Mutational analysis of a nanobody designed against ApaG

An arginine on a β-strand of the bacterial protein ApaG placed a conspicuous positive charge within the site examined here, among largely nonpolar and small polar side chains. The binder was a nanobody (VHH), and both chains were numbered sequentially, without an antibody numbering scheme.

ApaG target: MSRPSVSITIEPAFMEEHSAPEKQHYLFSYTITIENLGDEAFQLLERNWIITDGNGESNEVHGPGVVGEQPVIEPNESYQYTSSAAFATPIGFMEGHYLMQTASGAQFDAPIPAFRLALPCSVN

Starting nanobody: EVQLVESGGGLVQPGRSLTLSCAASGFTFTISSMGWYRQAPGKQRELVAAINVLNINYADSVKGRFTISRDNAKNSIYLQMNSLRPEDTALYYCAAGRVDFAPSYWGQGTQVTVSS

Predicted complex (target, then binder):
């Protein structure tokens, strides 16, 4: 089943000035743009993240909203936010989904495609 | 393991101020955000303020009265609470998280009571 009504794009970046590699603290930002390509407004209720470290261990994080908000995204509009994540390894991955609710009250998951967080010189 | 220790709670009169402190120790290298939550008796725990390197988030009920700040050298955050009201009475918890503002670690809490 395709989900043609939502586009999710992610731009990660290493935050060198806020990281401490000598202490195994690698901080990354990620900017997410959520675009409503459908004809009905929806509200972001919750997000769920699966975070995988460079050693392959995974953690799940769940909670209401994003950055303290539960935005309503109108047809043909987008919502953009930037947040951060900390890793003990210089490479890691995030993926997950948002729980959305349409104006009519139907709920659906909008998948967040897996994306890599890595130092500029660490490529796989 | 991350450990969070709160201090600064107490009994104050309405309209007065308090400063709460929280120090993080242990495996702090996985912390990206820290914040304050509060829970009054019989109520659910609610966000008060949270901070990471990019953003500060406040609950609507405290905007303009409370200020969160961070001292990176001490792995500590502070909550300056001005113009305190009886409805601010609660157990205040420090929290820290790895991603977004999602808390993964909690302190034991410090009591704030606003009463004449």

All structures and effects on binding were computational predictions, not measurements.

In the starting model, D100 in the binder's CDR3 loop formed a salt bridge with that arginine, target R47. The backbones of binder R98 and D100 paired with target A86 and S84, while binder V99 and F101 made nonpolar contacts. CDR2 lay against target M15 and its surroundings, and CDR1 reached target H25 and A85. Each mutant was made from, and compared with, the best design up to that point, termed the parent sequence.

(1) F29Y/L54M was predicted to be tolerated, with no clear gain or loss. In CDR1, F29 had rested against target H25, whereas the tyrosine lay against target Q24 and made a backbone hydrogen bond to H25. In CDR2, methionine kept the leucine's contacts with target M15 and T82 but not S83. Both mutations preserved the general character of the side chain, which may explain the neutral result. Neither was retained.

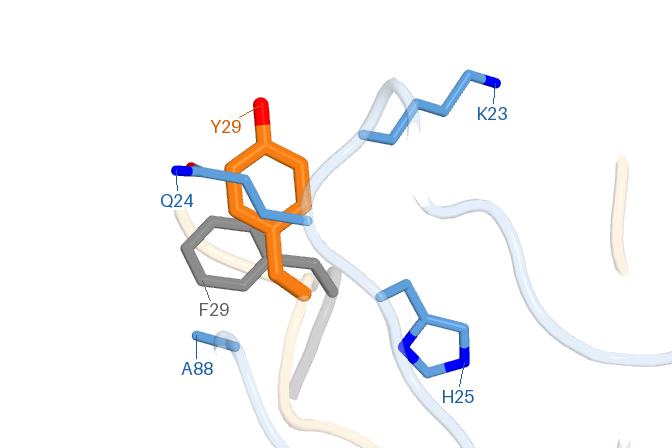
F29Y beside target K23, Q24, H25 and A88, with the old side chain in gray, the new one in orange and target residues in blue. In every panel, a dashed line is a polar contact in that particular model; the description keeps to bonds found in a majority of the models.

(2) The CDR2 mutation V53I was predicted to be neutral. Like valine, isoleucine contacted target M15, H18 and L27, so its extra carbon found no new partner. Elsewhere, binder R98 gained contact with target I51, and binder F29 lost contact with target H25. The parent sequence was kept.

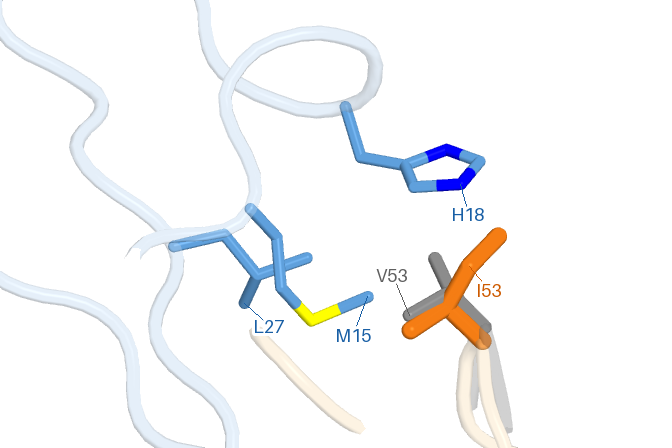
V53I with target M15, H18 and L27.

(3) In CDR3, R98N was predicted to be tolerated. Asparagine gave up the arginine's salt bridge to target D53 and its additional hydrogen bond to the A86 backbone, but preserved the bond to target N59 and the backbone pairing with A86. CDR1 gained contacts with target A86, F87 and A88 while losing H25. The salt bridge thus appeared dispensable, although the mutation was not carried forward.

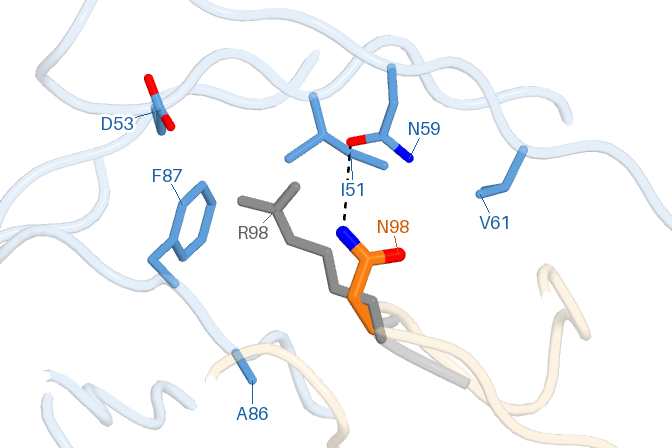
R98N with target D53, N59, A86 and neighboring residues.

(4) For S32A/R98N, the predicted effect was damaging. S32 in CDR1 had lain against target A85, but alanine had no consistent partner. N98 stayed paired with target A86 and lacked the arginine's links to D53 and N59. The binder also lost contacts with target H25, M15 and T82, and gained others with V67 and V61. Because R98N alone had been tolerated, the penalty probably arose from S32A in this background or from the combination. The mutant was discarded.

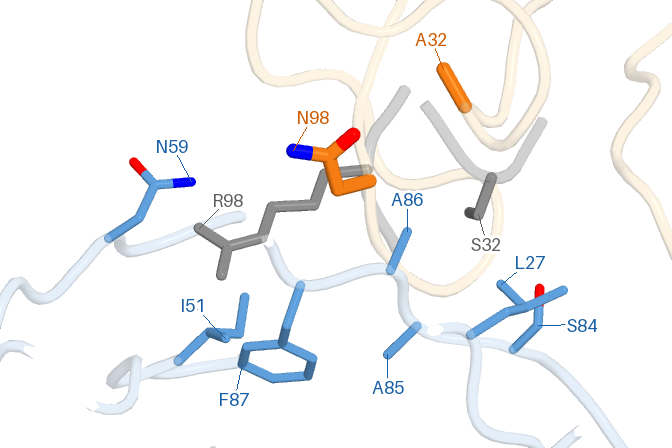
S32A and R98N with target N59, A85, A86 and neighboring residues.

(5) N57V/R98L was predicted to be tolerated. At CDR2 position 57, asparagine had only grazed target V67 and G68, and valine likewise only grazed V67. In CDR3, leucine replaced the arginine's polar side-chain interactions with packing against target N59, and the backbone pairing with A86 persisted. Binder S32 also gained contact with target A86. Main-chain hydrogen bonds need no particular side chain, which may explain the permissiveness of position 98. The parent sequence was unchanged.

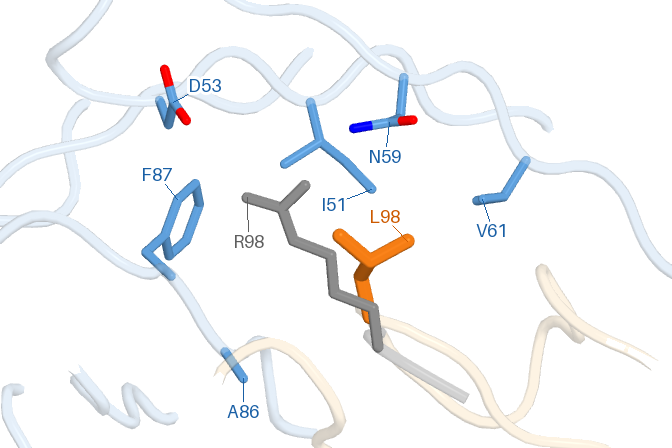
R98L with target I51, D53, N59 and A86.

(6) N57I/A102L was predicted to be advantageous. Isoleucine turned the marginal contact at CDR2 position 57 into packing against target V67. In CDR3, A102 had scarcely reached target R47 and V61, whereas leucine lay against both and extended to H62 and G63. The larger nonpolar side chains plausibly filled unused space at the interface, although their contributions could not be separated. This mutant became the parent sequence.

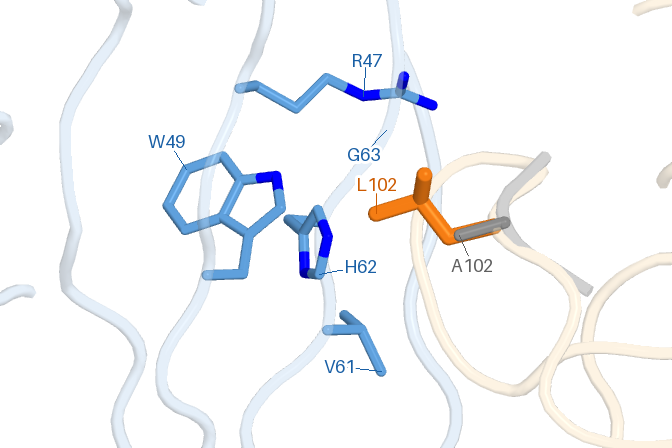
A102L with target R47, W49, V61, H62 and G63.

(7) The prediction for R98M was neutral. Methionine retained the CDR3 backbone pairing with target A86, but lost the arginine's other interactions with target D53, N59, A86 and F87. Again, a positive charge at this position seemed to add little. The mutation was not adopted.

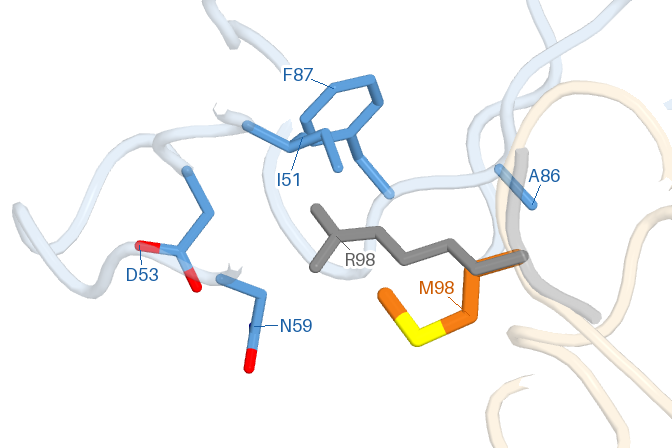
R98M with target D53, N59, A86 and F87.

(8) F101L, in CDR3, was predicted to be advantageous. Both the aromatic ring and the smaller leucine contacted target V67. Elsewhere, binder L54 gained contact with target S84, and binder S32 lost contact with target A85. Leucine may have let the loops settle more comfortably, but the contacts offered no clear explanation. F101L was carried forward.

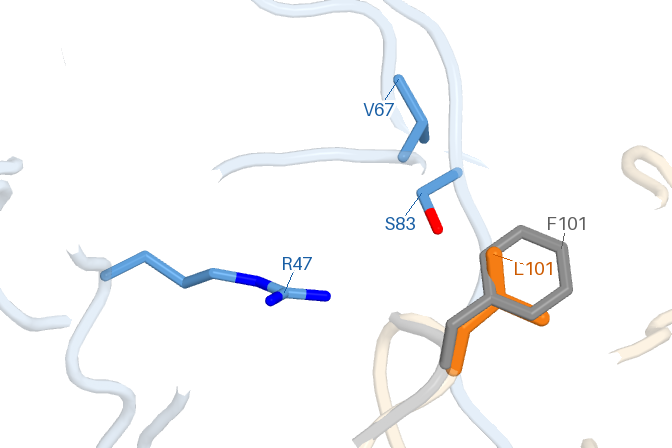
F101L with target R47, V67 and S83.

(9) R98M, introduced into the updated parent sequence, was predicted to be tolerated. The salt bridge to target D53 and the hydrogen bond to N59 disappeared, while methionine lay against target A86 and maintained the backbone pairing. Binder D100 gained packing against target R47, binder F29 lost target Q24 and H25, and binder V53 lost target M15. With no net benefit, R98 remained in place.

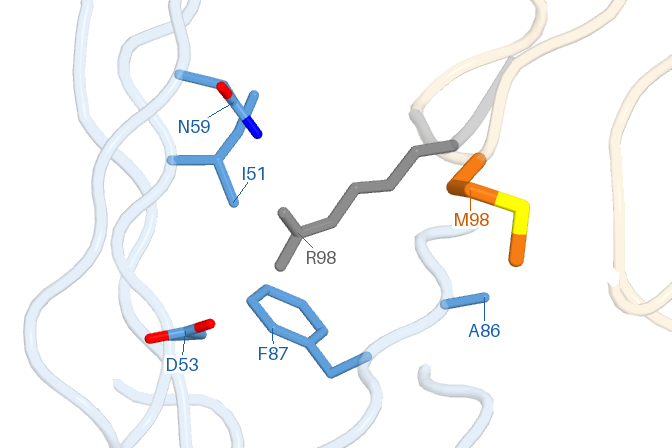
R98M with target I51, D53, N59, A86 and F87.

(10) The CDR3 mutation D100Y was predicted to be damaging. Aspartate had formed the salt bridge with target R47, hydrogen-bonded to W49 and S83, lain against Y30 and W49, and paired with the S84 backbone. Tyrosine kept only a backbone hydrogen bond to target R47. Binder L54, I57 and V99 also lost contacts, although CDR1 gained some with target K23 and F87. A bulky, neutral ring apparently could not replace a compact carboxylate among these hydrogen-bond donors. The mutant was discarded.

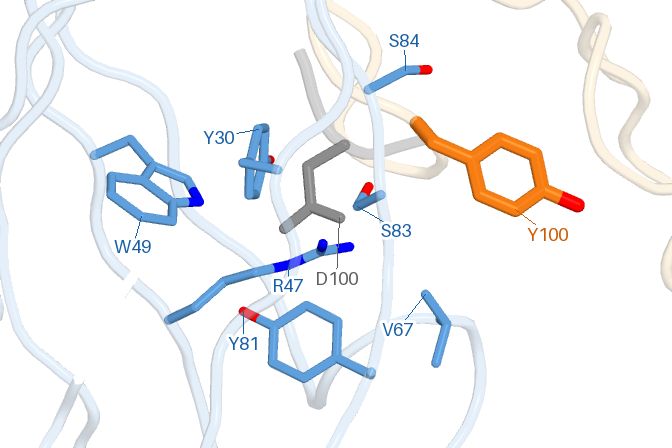
D100Y with target Y30, R47, W49, S83 and S84.

(11) For N52D in CDR2, the predicted effect was advantageous. Asparagine and aspartate both hydrogen-bonded to target S84, and the only contact change was that binder D100 ceased to lie against target Y30. A carboxylate may accept a hydrogen bond more strongly than the similarly sized amide, but the contacts alone did not explain the gain. N52D entered the parent sequence.

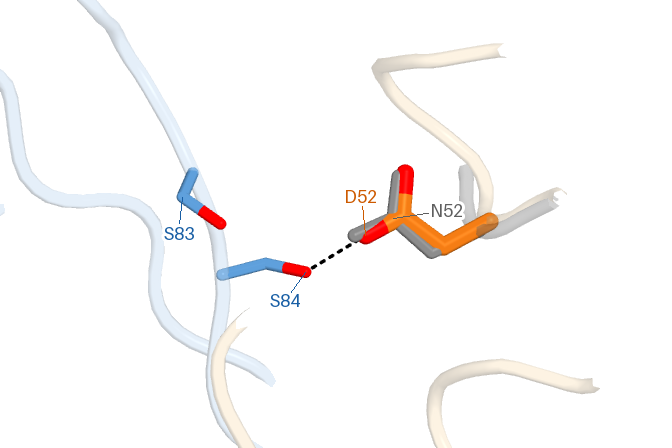
N52D with target S83 and S84.

(12) S32A/S104W was predicted to be advantageous. In CDR1, the serine's contact with target A86 dwindled to a glancing one with alanine. In CDR3, S104 had only brushed target V61, whereas tryptophan spread across I51, N59 and V61. Binder R98 lost its links to target D53 and N59, and binder T30 lost its packing against target A88. The broad indole surface offered a plausible explanation, but neither mutation was examined alone. Both were carried forward.

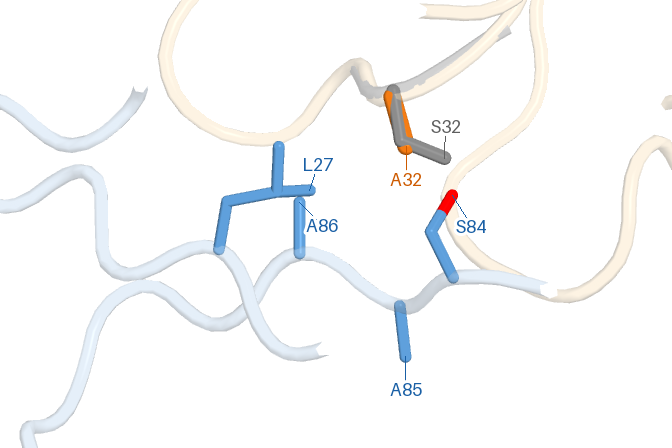
S32A with target L27, S84, A85 and A86.

(13) T30F, in CDR1, was predicted to be tolerated. Threonine had made only faint contact with target A86 and A88, while phenylalanine lay against H25, L27 and A86. The adjacent binder residue, F29, lost contact with target Q24, which may have offset the added packing. The parent sequence was kept.

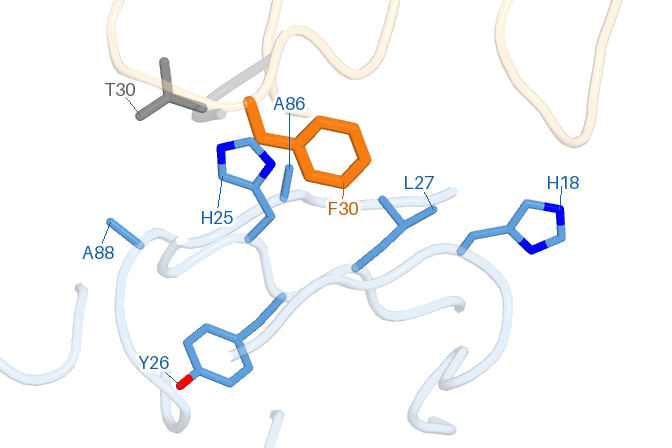
T30F with target H25, L27, A86 and A88.

(14) In CDR3, V99L was predicted to be damaging. Valine had sat against target I51, A85 and M94, and leucine kept I51 and A85 but exchanged M94 for W49. Binder T30, R98 and D100 gained contacts with target A88, N59 and R47, respectively, so a general loss of contact did not account for the result. The shorter, β-branched valine may have better suited this hydrophobic patch and the strand-like backbone on either side. V99 was retained.

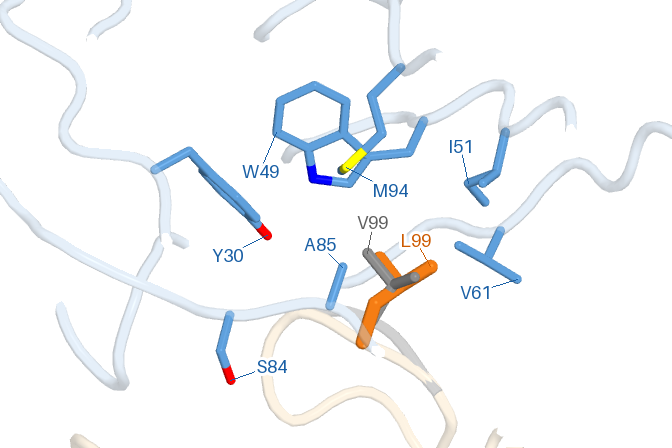
V99L with target W49, I51, A85 and M94.

(15) I31E/L54G was predicted to be severely damaging. The mutant could not be placed reliably on the target, so its contacts were unknown. In the parent sequence, I31 in CDR1 had only skimmed target H25 and A86, whereas L54 in CDR2 had covered target M15, T82, S83 and S84. Glycine would remove that packing and loosen the loop, and glutamate would put a charge at a nonpolar position. Either or both could have been responsible, and neither was kept.

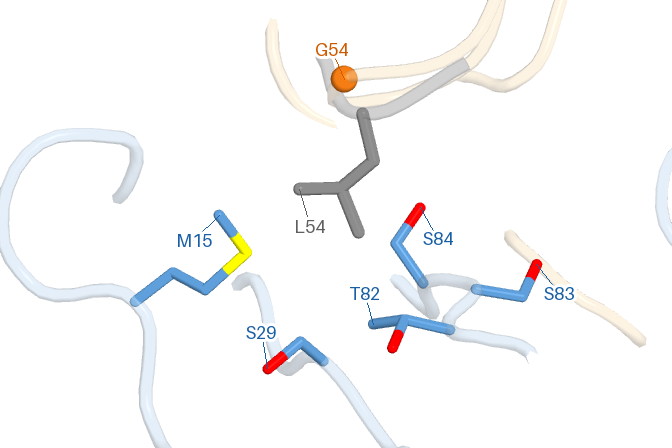
L54G with target M15, T82, S83 and S84, shown with the mutant superimposed on the pose of the parent sequence.

(16) For D52K, the predicted effect was severely damaging. The CDR2 aspartate had hydrogen-bonded to target S84, but the lysine mutant yielded no dependable binding geometry. Asparagine and aspartate are both short hydrogen-bond acceptors, and a long, positively charged donor was probably unable to take their place. The mutant was discarded.

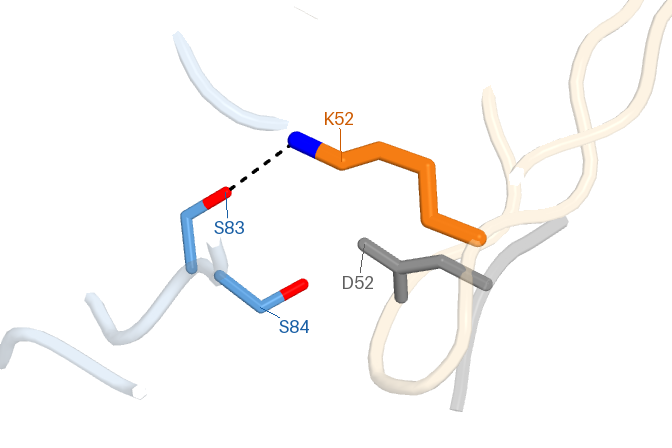
D52K with target S83 and S84.

The best design overall was mutant 12, which carried S32A/N52D/N57I/F101L/A102L/S104W relative to the starting nanobody. Its interface was modelled with confidence and was predicted to be far better than the starting one.

Final nanobody: EVQLVESGGGLVQPGRSLTLSCAASGFTFTIASMGWYRQAPGKQRELVAAIDVLNIIYADSVKGRFTISRDNAKNSIYLQMNSLRPEDTALYYCAAGRVDLLPWYWGQGTQVTVSS

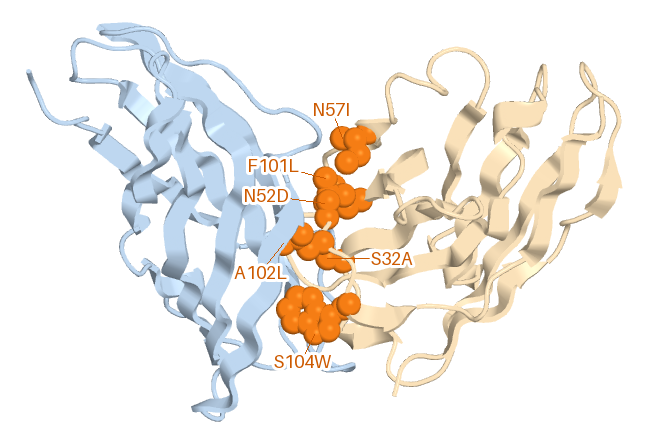
The final complex, with ApaG in pale blue, the nanobody in pale orange and side chains that differ from the start as orange spheres.

Taken together, the predictions favored a CDR3 that paired its backbone with target S84 and A86 and directed a compact acidic residue, D100, toward target R47, Y30, W49 and S83. Around this polar center they favored nonpolar binder side chains: valine at 99 against target I51, A85 and M94, and leucine in preference to phenylalanine at 101 against target V67. Binder I57 against target V67, binder L102 against target R47, V61 and H62, and binder W104 across target I51, N59 and V61 extended the packing, although each arrived in a double mutant. In CDR2, the preferred arrangement was a short acceptor at 52, ideally aspartate, facing target S84, with aliphatic residues at 53 and 54 against target M15. Binder position 98 accepted varied side chains, and added bulk at 30 or 53 brought no predicted gain. The predictions disfavored tyrosine at binder position 100, leucine at 99, S32A paired with R98N and, most strongly, lysine at 52 or the combination of glutamate at 31 with glycine at 54.